The target is the KEOPS complex Pcc1-like subunit from the archaeon Ignisphaera aggregans; KEOPS takes part in tRNA modification. The sequence shown may be one domain of the protein.

Target: MNVVNTLSNKADLVLNLSGDECNMTEIIYNSIFAEVINPANVGKIITKITLDNCSIKIHVEADTISHLRAFLNSILYLINTSIGIIKIGKEFKQSQTQK

Starting binder, a nanobody: QVQLVESGGGSVQAGGSLRLSCAASGNISNVILLGWFRQAPGKEREGVAALIPRTGDTYYADSVKGRFTVSLDNAKNTVYLQMNSLKPEDTALYYCAATELYDKHALLSVGLWLYWGQGTQVTVSA

In silico complex, binder last:
Amino acid sequence: MNVVNTLSNKADLVLNLSGDECNMTEIIYNSIFAEVINPANVGKIITKITLDNCSIKIHVEADTISHLRAFLNSILYLINTSIGIIKIGKEFKQSQTQK
Amino acid sequence: QVQLVESGGGSVQAGGSLRLSCAASGNISNVILLGWFRQAPGKEREGVAALIPRTGDTYYADSVKGRFTVSLDNAKNTVYLQMNSLKPEDTALYYCAATELYDKHALLSVGLWLYWGQGTQVTVSA
């Protein structure tokens, strides 16, 4: 019982969106926030998500390596999907305004 | 990094109401949970209520459900605890707290919370 508030499987994810992509950062943060704090089917987990300028940082601690991997895979999928949707939207908007 | 300042404590008769306020300042943009704890003399500090600023979801200790309401004014970065139907057992030093950590199985656990105010006294007389 001496180490009850520590989970042994840890990871940090960092997403940096520099330059013209920095404005996407808050949108991506908002799209992933709920899944980071209440992920499905990952067991006992402790999470932290921060937004700082053009950067999103996610810290996760999990009770098993399998749960850590499941969490990371889910969040990476969601981040990639979010980035893709935003870029498609930018390309569509640019196509509509070009002559 | 996060500063928390409580106010609104005082003395009230059983059955009465009080509203506590906690002004949050500093680097608060990444705070995941805001909440209230209390400590009666000779007892351990215990969680009372918690709120997720970004979603508005709230959580309560069983002893206060239906009587206490936690809320947030985003414009003022101020979290409130509305305490109704107060009992002598609610007499305690009430602390505002904040954390950047989330553990859905231990939201009201003292060890999860990183930042603390100095506390405001609530005294409920019979």

Numbering runs sequentially along each chain, not by an antibody scheme. The target surface of interest combines a helical stretch (E26 to I37), neighboring strands (I45 to D52, plus H59 and E61) and loops around N2 to T6 and N38 to K44. It offers greasy patches beside both acidic and basic side chains. All structures and binding effects described here are computed; none has been measured. The starting binder has no reliable modelled placement on the target, so its contacts cannot be read at the outset. Each round is compared with the baseline, the best design so far.

### Round 1: N30->H

N30 sits in CDR1 of the binder, and its partners on the target are unknown at this stage. The substitution trades a small polar side chain for a larger aromatic one that is still polar. Following N30->H, the complex with the target is predicted to be less stable, so N30 stays. The new placement is no clearer, and no contact explains the drop.

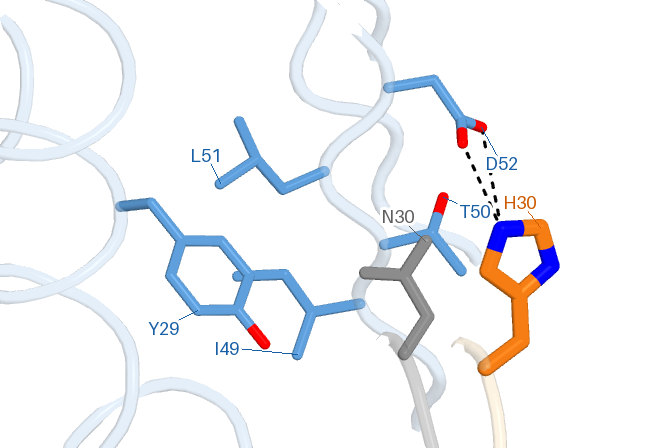
Close-up of N30->H, with the old side chain in gray, the new one in orange and target residues Y29, I49, T50, L51 and D52 in blue. The close-ups each come from a single predicted structure, whose polar contacts are dashed; the description keeps to bonds found in a majority of the models.

### Round 2: R54->M + E100->Y

R54 lies in CDR2 and E100 in CDR3; neither has a readable contact in the baseline. Carrying R54->M + E100->Y, the binder forms a predicted interaction with the target that is weaker than that of the baseline, which is kept. The pose remains unsettled. Both substitutions remove a charge, which may matter on a surface with charged residues, but the pair cannot be separated.

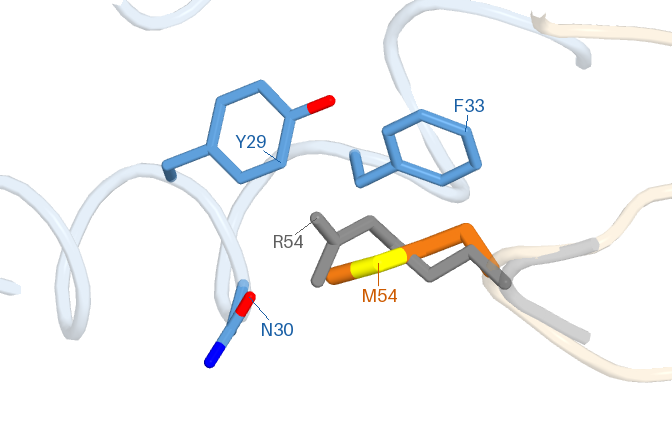
Close-up of R54->M near target residues Y29, N30 and F33.

### Round 3: S29->A

S29, next to N30 in CDR1, loses only its hydroxyl here. Its surroundings in the baseline are not resolved. Predicted classification of the S29->A mutant: affinity-neutral. The baseline is unchanged. There is still no dependable pose, but the result suggests that this hydroxyl does little for binding.

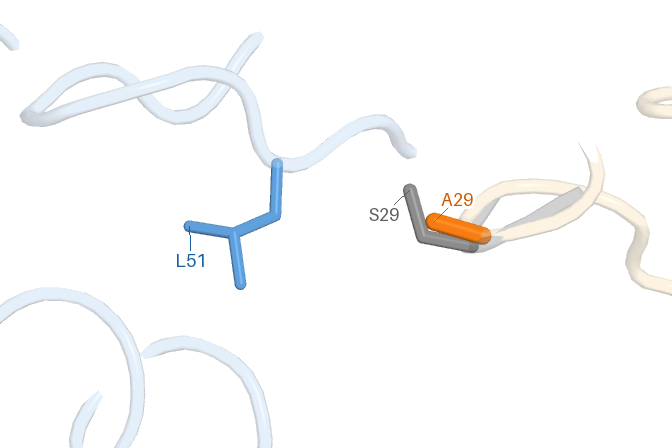
Close-up of S29->A near target residue L51.

### Round 4: K104->F

K104 is a CDR3 lysine whose target partners cannot yet be identified. Phenylalanine replaces its long, positively charged chain with a flat, greasy ring. Following K104->F, the complex is predicted to be less stable, and K104 is retained. No new contacts can be read; losing the positive charge is a plausible cause.

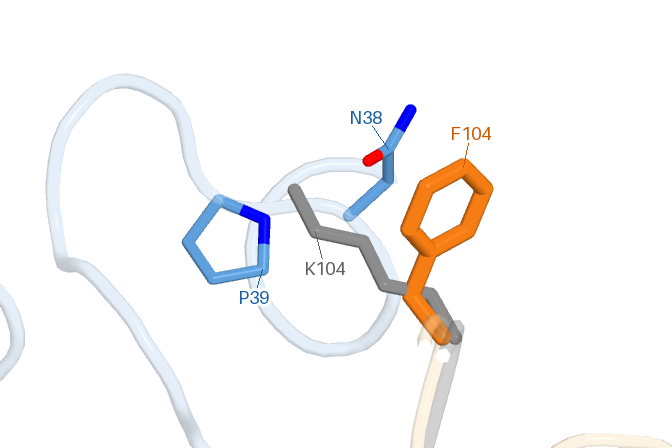
Close-up of K104->F near target residues N38 and P39.

### Round 5: I32->L + R54->H

I32 in CDR1 changes to a greasy residue of the same size, while R54 in CDR2 becomes a shorter, weakly basic one. Neither has a defined contact beforehand. Carrying I32->L + R54->H, the binder forms an interaction predicted to match that of the baseline, which stays in place. The pose is still uncertain. Both swaps keep some of the original character, which may be why they are tolerated together.

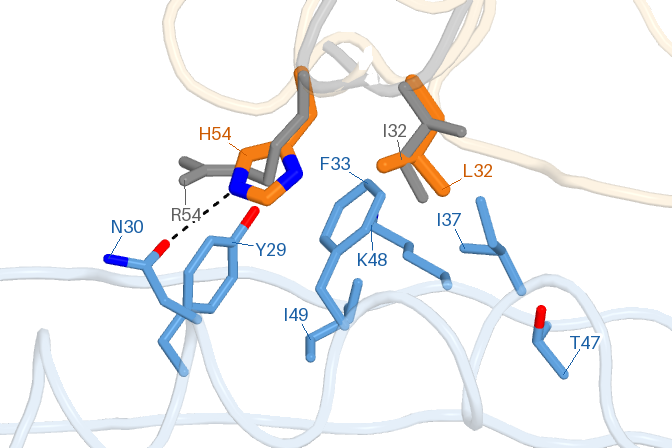
Close-up of I32->L and R54->H near target residues Y29, N30, F33, I37, T47, K48 and I49.

### Round 6: N30->I + R54->M

This round returns to N30 and R54, again without baseline contacts to consult, and makes both greasy. Predicted classification of the N30->I + R54->M mutant: affinity-reducing. Neither substitution is carried forward. The pose stays unclear; the loss of polar character at two loop positions may contribute, though the share of each is unknown.

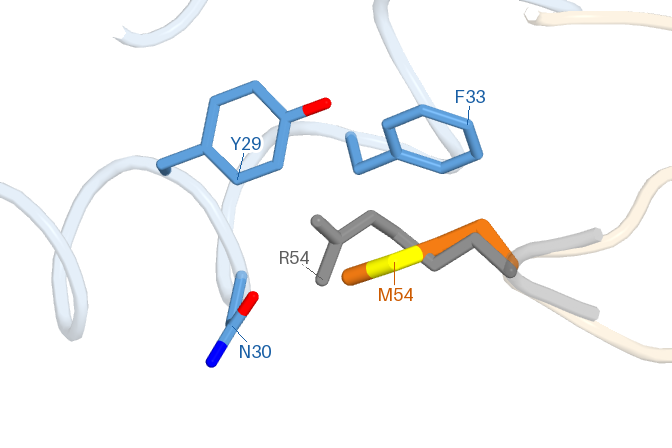
Close-up of R54->M near target residues Y29, N30 and F33.

### Round 7: R54->Y + D103->F

R54 in CDR2 and D103 in CDR3 carry opposite charges, and their partners are still undetermined. Both become aromatic. Following R54->Y + D103->F, the complex is predicted to be less stable, so the baseline holds. No trustworthy contacts appear. Rings cannot replace the lost charges, a possible reason that fits the pair but singles out neither.

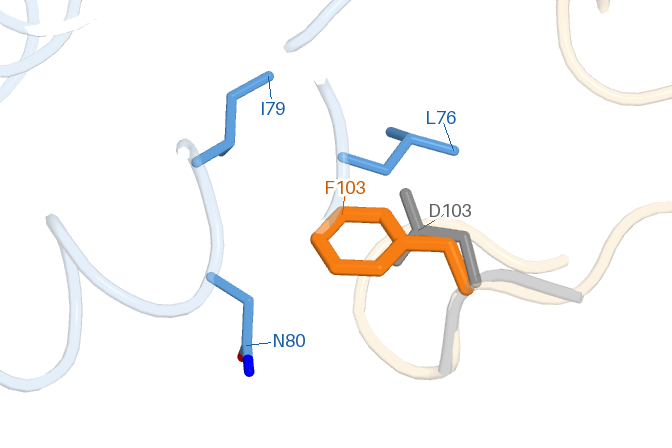
Close-up of D103->F, with the old binder laid onto the new pose, near target residues L76, I79 and N80.

### Round 8: I52->W

I52 is a greasy CDR2 residue with no readable baseline contact. Tryptophan is also largely greasy, but much bulkier. Carrying I52->W, the binder forms a predicted interaction weaker than that of the baseline, and I52 remains. The new pose is not reliable either; the extra bulk may simply not fit.

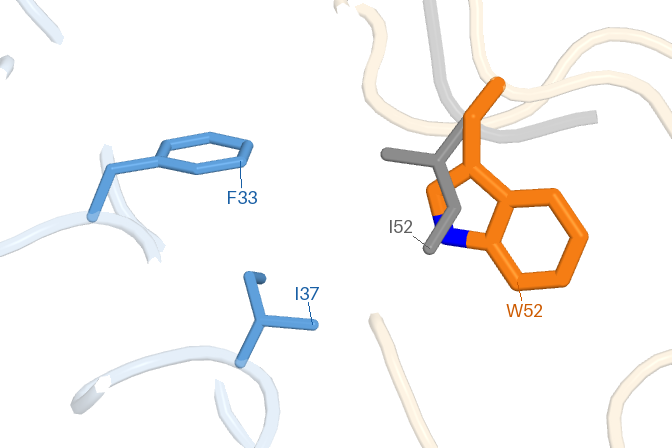
Close-up of I52->W near target residues F33 and I37.

### Round 9: L114->E

L114 sits late in CDR3, and its baseline environment is unresolved. The substitution exchanges a greasy side chain for an acidic one. Predicted classification of the L114->E mutant: affinity-enhancing. E114 becomes part of the new baseline. The binder's placement can now be read, yet E114 itself holds no lasting contact with the target, so direct contacts do not explain the gain.

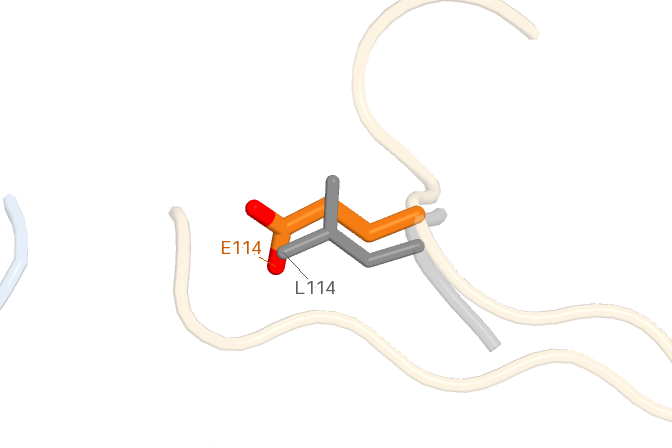
Close-up of L114->E, where no target residue is close enough to be drawn.

### Round 10: N30->K + L101->E + K104->R

In the new baseline, binder N30 packs against target T50 and its side chain hydrogen-bonds to the backbone of L51. L101 in CDR3 rests on target I46 and K48, and the K104 side chain hydrogen-bonds to N38 and to the backbone of P39. Following N30->K + L101->E + K104->R, the complex is predicted to be far less stable. The baseline stays. The placement becomes unreliable, and with three contact residues altered at once, the loss cannot be assigned.

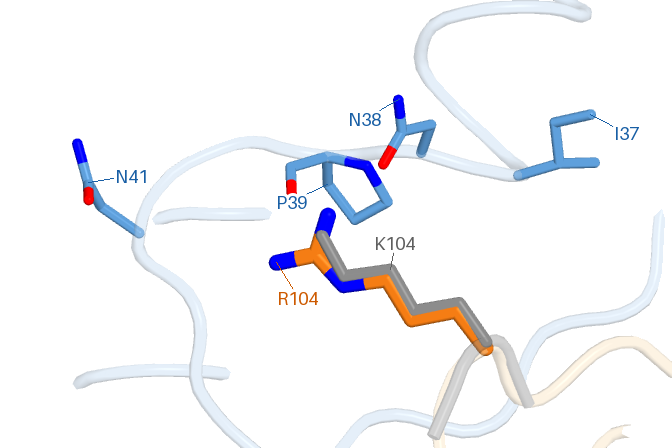
Close-up of K104->R, with the variant laid onto the earlier design's pose, near target residues I37, N38, P39 and N41.

### Round 11: N30->H

N30->H is now tested alone in the E114 background, where N30 touches target T50 and the backbone of L51. Carrying it, the binder forms a predicted interaction weaker than that of the baseline, so N30 is kept. H30 has no dependable contacts in the model. The larger ring may disturb the fit that asparagine has here.

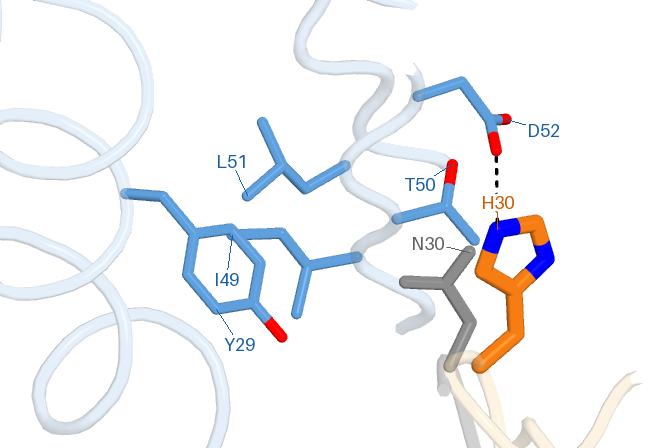
Close-up of N30->H near target residues Y29, I49, T50, L51 and D52.

### Round 12: Y102->F + A106->G + E114->G

All three positions are in CDR3. Y102 packs against target I37 and pairs backbone to backbone with T47; A106 only grazes K44, and E114 touches nothing steadily. Predicted classification of the Y102->F + A106->G + E114->G mutant: affinity-neutral. None is adopted. F102 keeps both of the tyrosine's contacts, G106 and G114 make none, and D103 loses a salt bridge with target K44. The tyrosine hydroxyl has no listed partner here, which may be why its removal is tolerated.

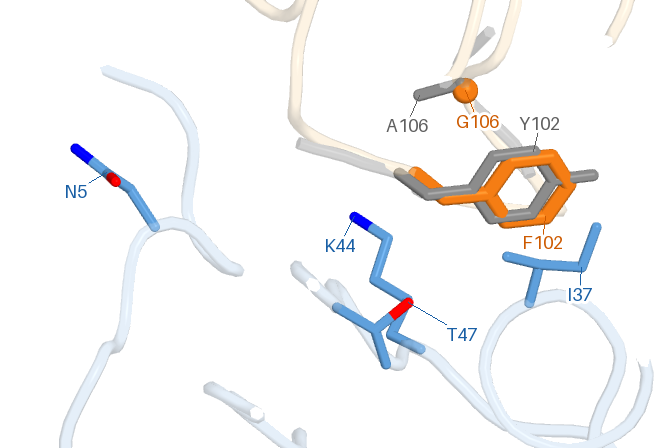
Close-up of Y102->F and A106->G near target residues N5, I37, K44 and T47.

### Round 13: I28->T + S29->A + A106->G

I28 and S29 in CDR1 make no steady contact with the target, and A106 in CDR3 makes only a marginal one with K44. Following I28->T + S29->A + A106->G, the complex is predicted to be equally stable, and the baseline does not change. The new residues also lack steady contacts, consistent with positions that contribute little directly.

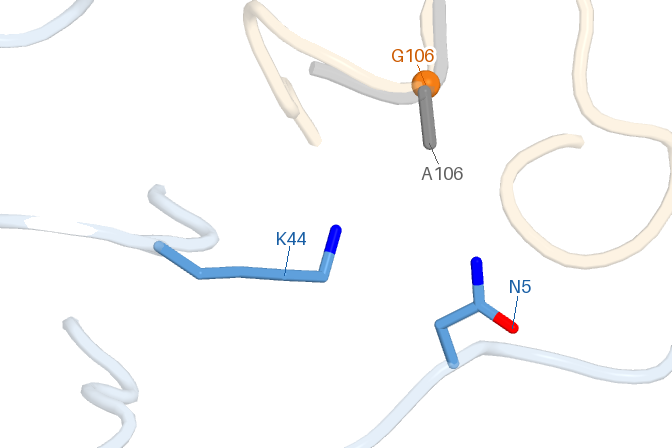
Close-up of A106->G near target residues N5 and K44.

### Round 14: L101->R + L112->I + W113->Y

In CDR3, L101 packs against target I46 and K48, L112 grazes N5, and W113 has no steady partner. Carrying L101->R + L112->I + W113->Y, the binder forms an interaction predicted to be far stronger than that of the baseline. All three move forward. R101 now packs on target V4 and I46, its side chain hydrogen-bonds to the backbone of N5, and it forms a salt bridge with E61. I112 packs on I46, Y113 lightly touches V4, and G111 pairs backbone to backbone with N5. The opposite charges of R101 and E61 likely help, though the three substitutions are not separated.

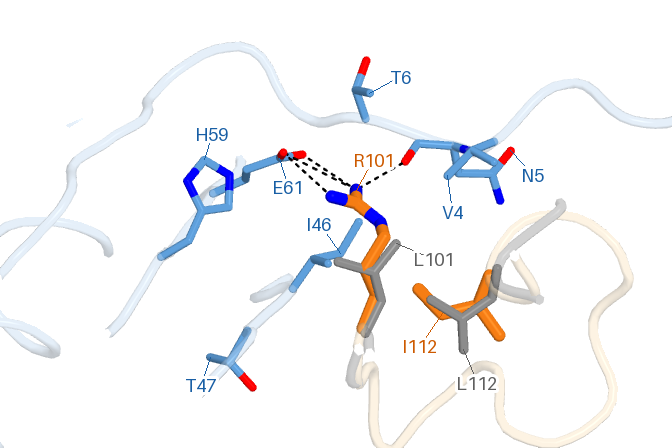
Close-up of L101->R and L112->I near target residues V4, N5, T6, I46, T47, H59 and E61.

### Round 15: N30->Q + R54->Y + E100->Q

N30 still contacts target T50 and the backbone of L51. R54 packs on Y29 and F33 and hydrogen-bonds to target N30, while E100 packs on K48 and forms a salt bridge with it. Predicted classification of the N30->Q + R54->Y + E100->Q mutant: strongly affinity-reducing. The baseline is retained. No reliable contacts remain. Glutamine cannot supply the negative charge that E100 sets against K48, one likely contributor among three.

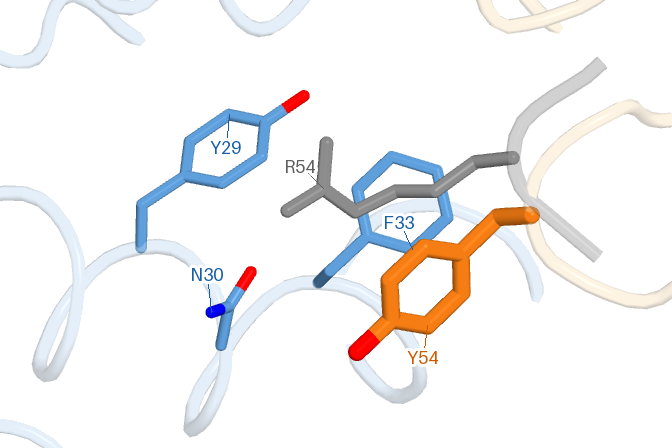
Close-up of R54->Y near target residues Y29, N30 and F33.

### Round 16: N30->H + H105->Q

N30 keeps its contacts with target T50 and L51; H105, in CDR3, has no steady partner. Following N30->H + H105->Q, the complex is predicted to be more stable, and both substitutions enter the baseline. H30 packs on T50 and hydrogen-bonds to D52. The Q105 side chain hydrogen-bonds to the backbone of G43 and packs on K44. Binder I52, Y102 and D103 gain packing on target I37, V36 and K44 respectively, while I32 loses I37 and K104 loses the backbone of P39. Since N30->H alone did worse twice, its success here may depend on Q105 or on the altered CDR3.

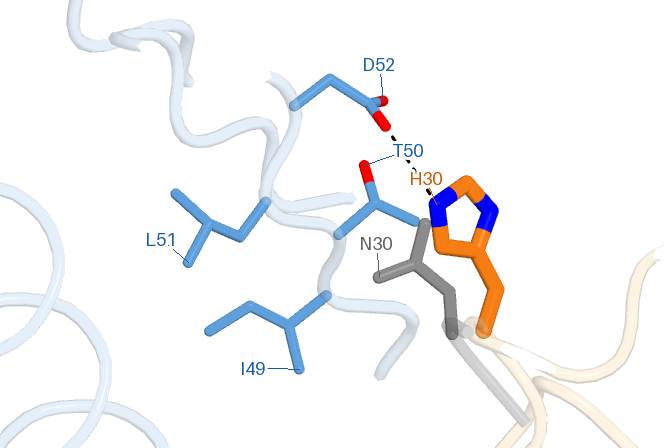
Close-up of N30->H near target residues I49, T50, L51 and D52.

### Round 17: R54->M + D103->S

R54 now forms a salt bridge with target E26, besides packing on Y29 and F33 and hydrogen-bonding to N30. D103 packs on K44 and I46 and forms a salt bridge with K44. Carrying R54->M + D103->S, the binder forms an interaction predicted to be far weaker than that of the baseline, which stands. The placement is no longer dependable. Neither new side chain is charged, so the loss of both salt bridges is a reasonable joint explanation.

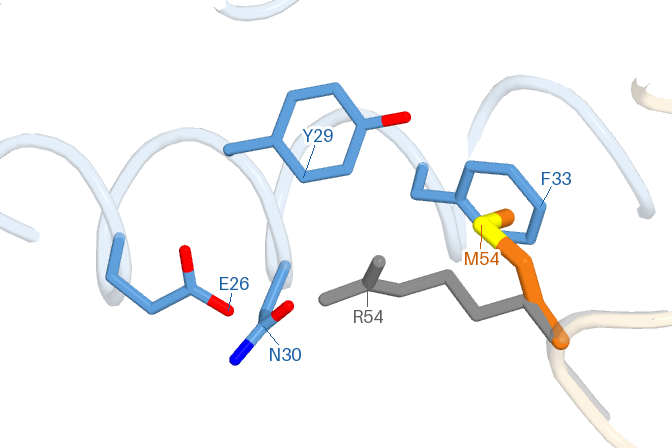
Close-up of R54->M, with the variant laid onto the earlier design's pose, near target residues E26, Y29, N30 and F33.

### Round 18: I32->L + Y102->F

I32 packs on target F33. Y102 packs on V36 and I37, its side chain hydrogen-bonds to the backbone of I37, and its backbone pairs with that of T47. Predicted classification of the I32->L + Y102->F mutant: affinity-reducing. Neither is kept. L32 gains packing on K48 and I49, and K104 packs on N38, but F102 loses V36 and the hydrogen bond to I37. R54 loses its salt bridge with E26, D103 its packing on K44, and Q105 its hydrogen bond to G43. Phenylalanine has no hydroxyl to replace the lost bond, a likely part of the cost.

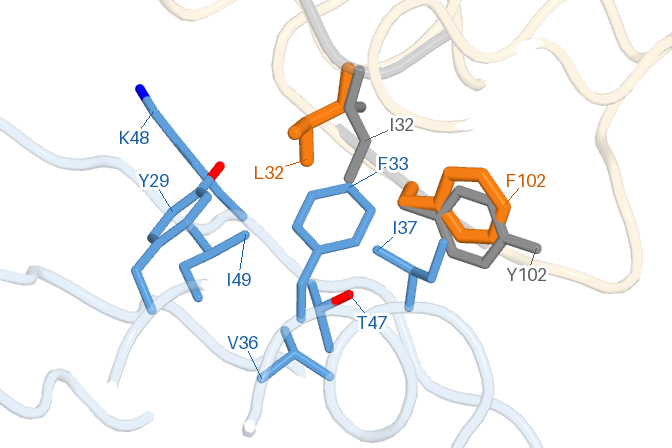
Close-up of I32->L and Y102->F near target residues Y29, F33, V36, I37, T47, K48 and I49.

### Round 19: D57->S + E114->P

D57 in CDR2 makes only slight contact with target I37, while the backbone of E114 hydrogen-bonds to N2. Following D57->S + E114->P, the complex is predicted to be far less stable, and the baseline is kept. S57 has no steady contact. P114 packs on V4 but loses the bond to N2; elsewhere, I52 loses I37, R54 loses E26 and Y102 loses V36. Proline's rigid ring may upset the loop, although D57->S could also contribute.

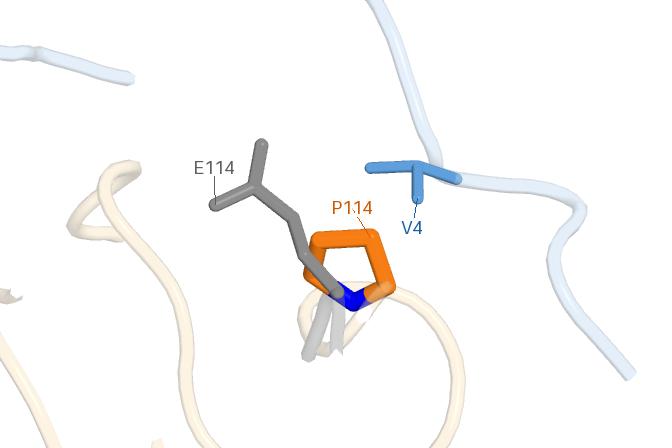
Close-up of E114->P near target residue V4.

### The final design

The best design overall is the one from round 16. It carries N30->H, L101->R, H105->Q, L112->I, W113->Y and L114->E, and is predicted to bind far better than the starting binder.

Final binder: QVQLVESGGGSVQAGGSLRLSCAASGNISHVILLGWFRQAPGKEREGVAALIPRTGDTYYADSVKGRFTVSLDNAKNTVYLQMNSLKPEDTALYYCAATERYDKQALLSVGIYEYWGQGTQVTVSA

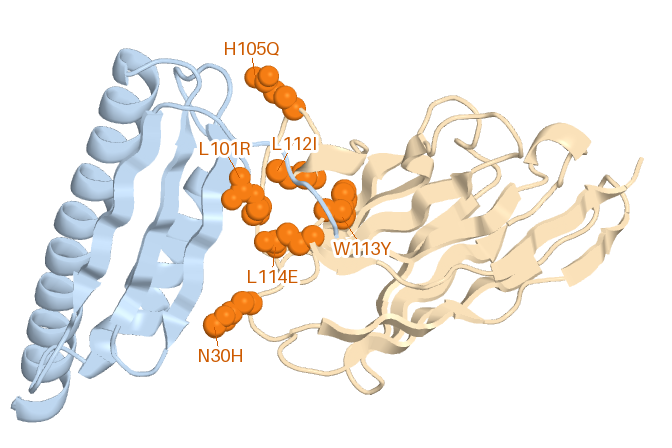
The whole final complex, with the target in pale blue, the binder in pale orange and the side chains that differ from the start as orange spheres.

### What this target wants from a binder

The predictions favor a CDR3 that matches the target's charges while covering its greasy patches. At 101, arginine suits V4, I46 and E61; glutamate appears only in a heavily losing combination. Acids at 100 and 103 face K48 and K44, and replacements there accompany losses, though the 103 salt bridge also vanishes once without a net cost. Position 102 wants an aromatic ring, with tyrosine preferred once its hydroxyl bonds to I37. Lysine at 104 reaches N38, and phenylalanine alone is unfavorable.

In CDR2, arginine at 54 serves E26, N30, Y29 and F33. Methionine and tyrosine occur only in losing combinations, while histidine was tolerated once, alongside I32->L. Position 52 favors isoleucine against F33 and I37, and tryptophan looks too large.

Position 30 depends on context: histidine is favored with glutamine at 105, but not alone in the two earlier backgrounds. At 114, glutamate improves on leucine and glycine is tolerated in combination, so an acid may not be essential; proline is best avoided, with the doubt that D57 changed too. Positions 28, 29 and 106 appear forgiving of small changes. Above all, the predictions advise against stripping charge from several contact positions at once.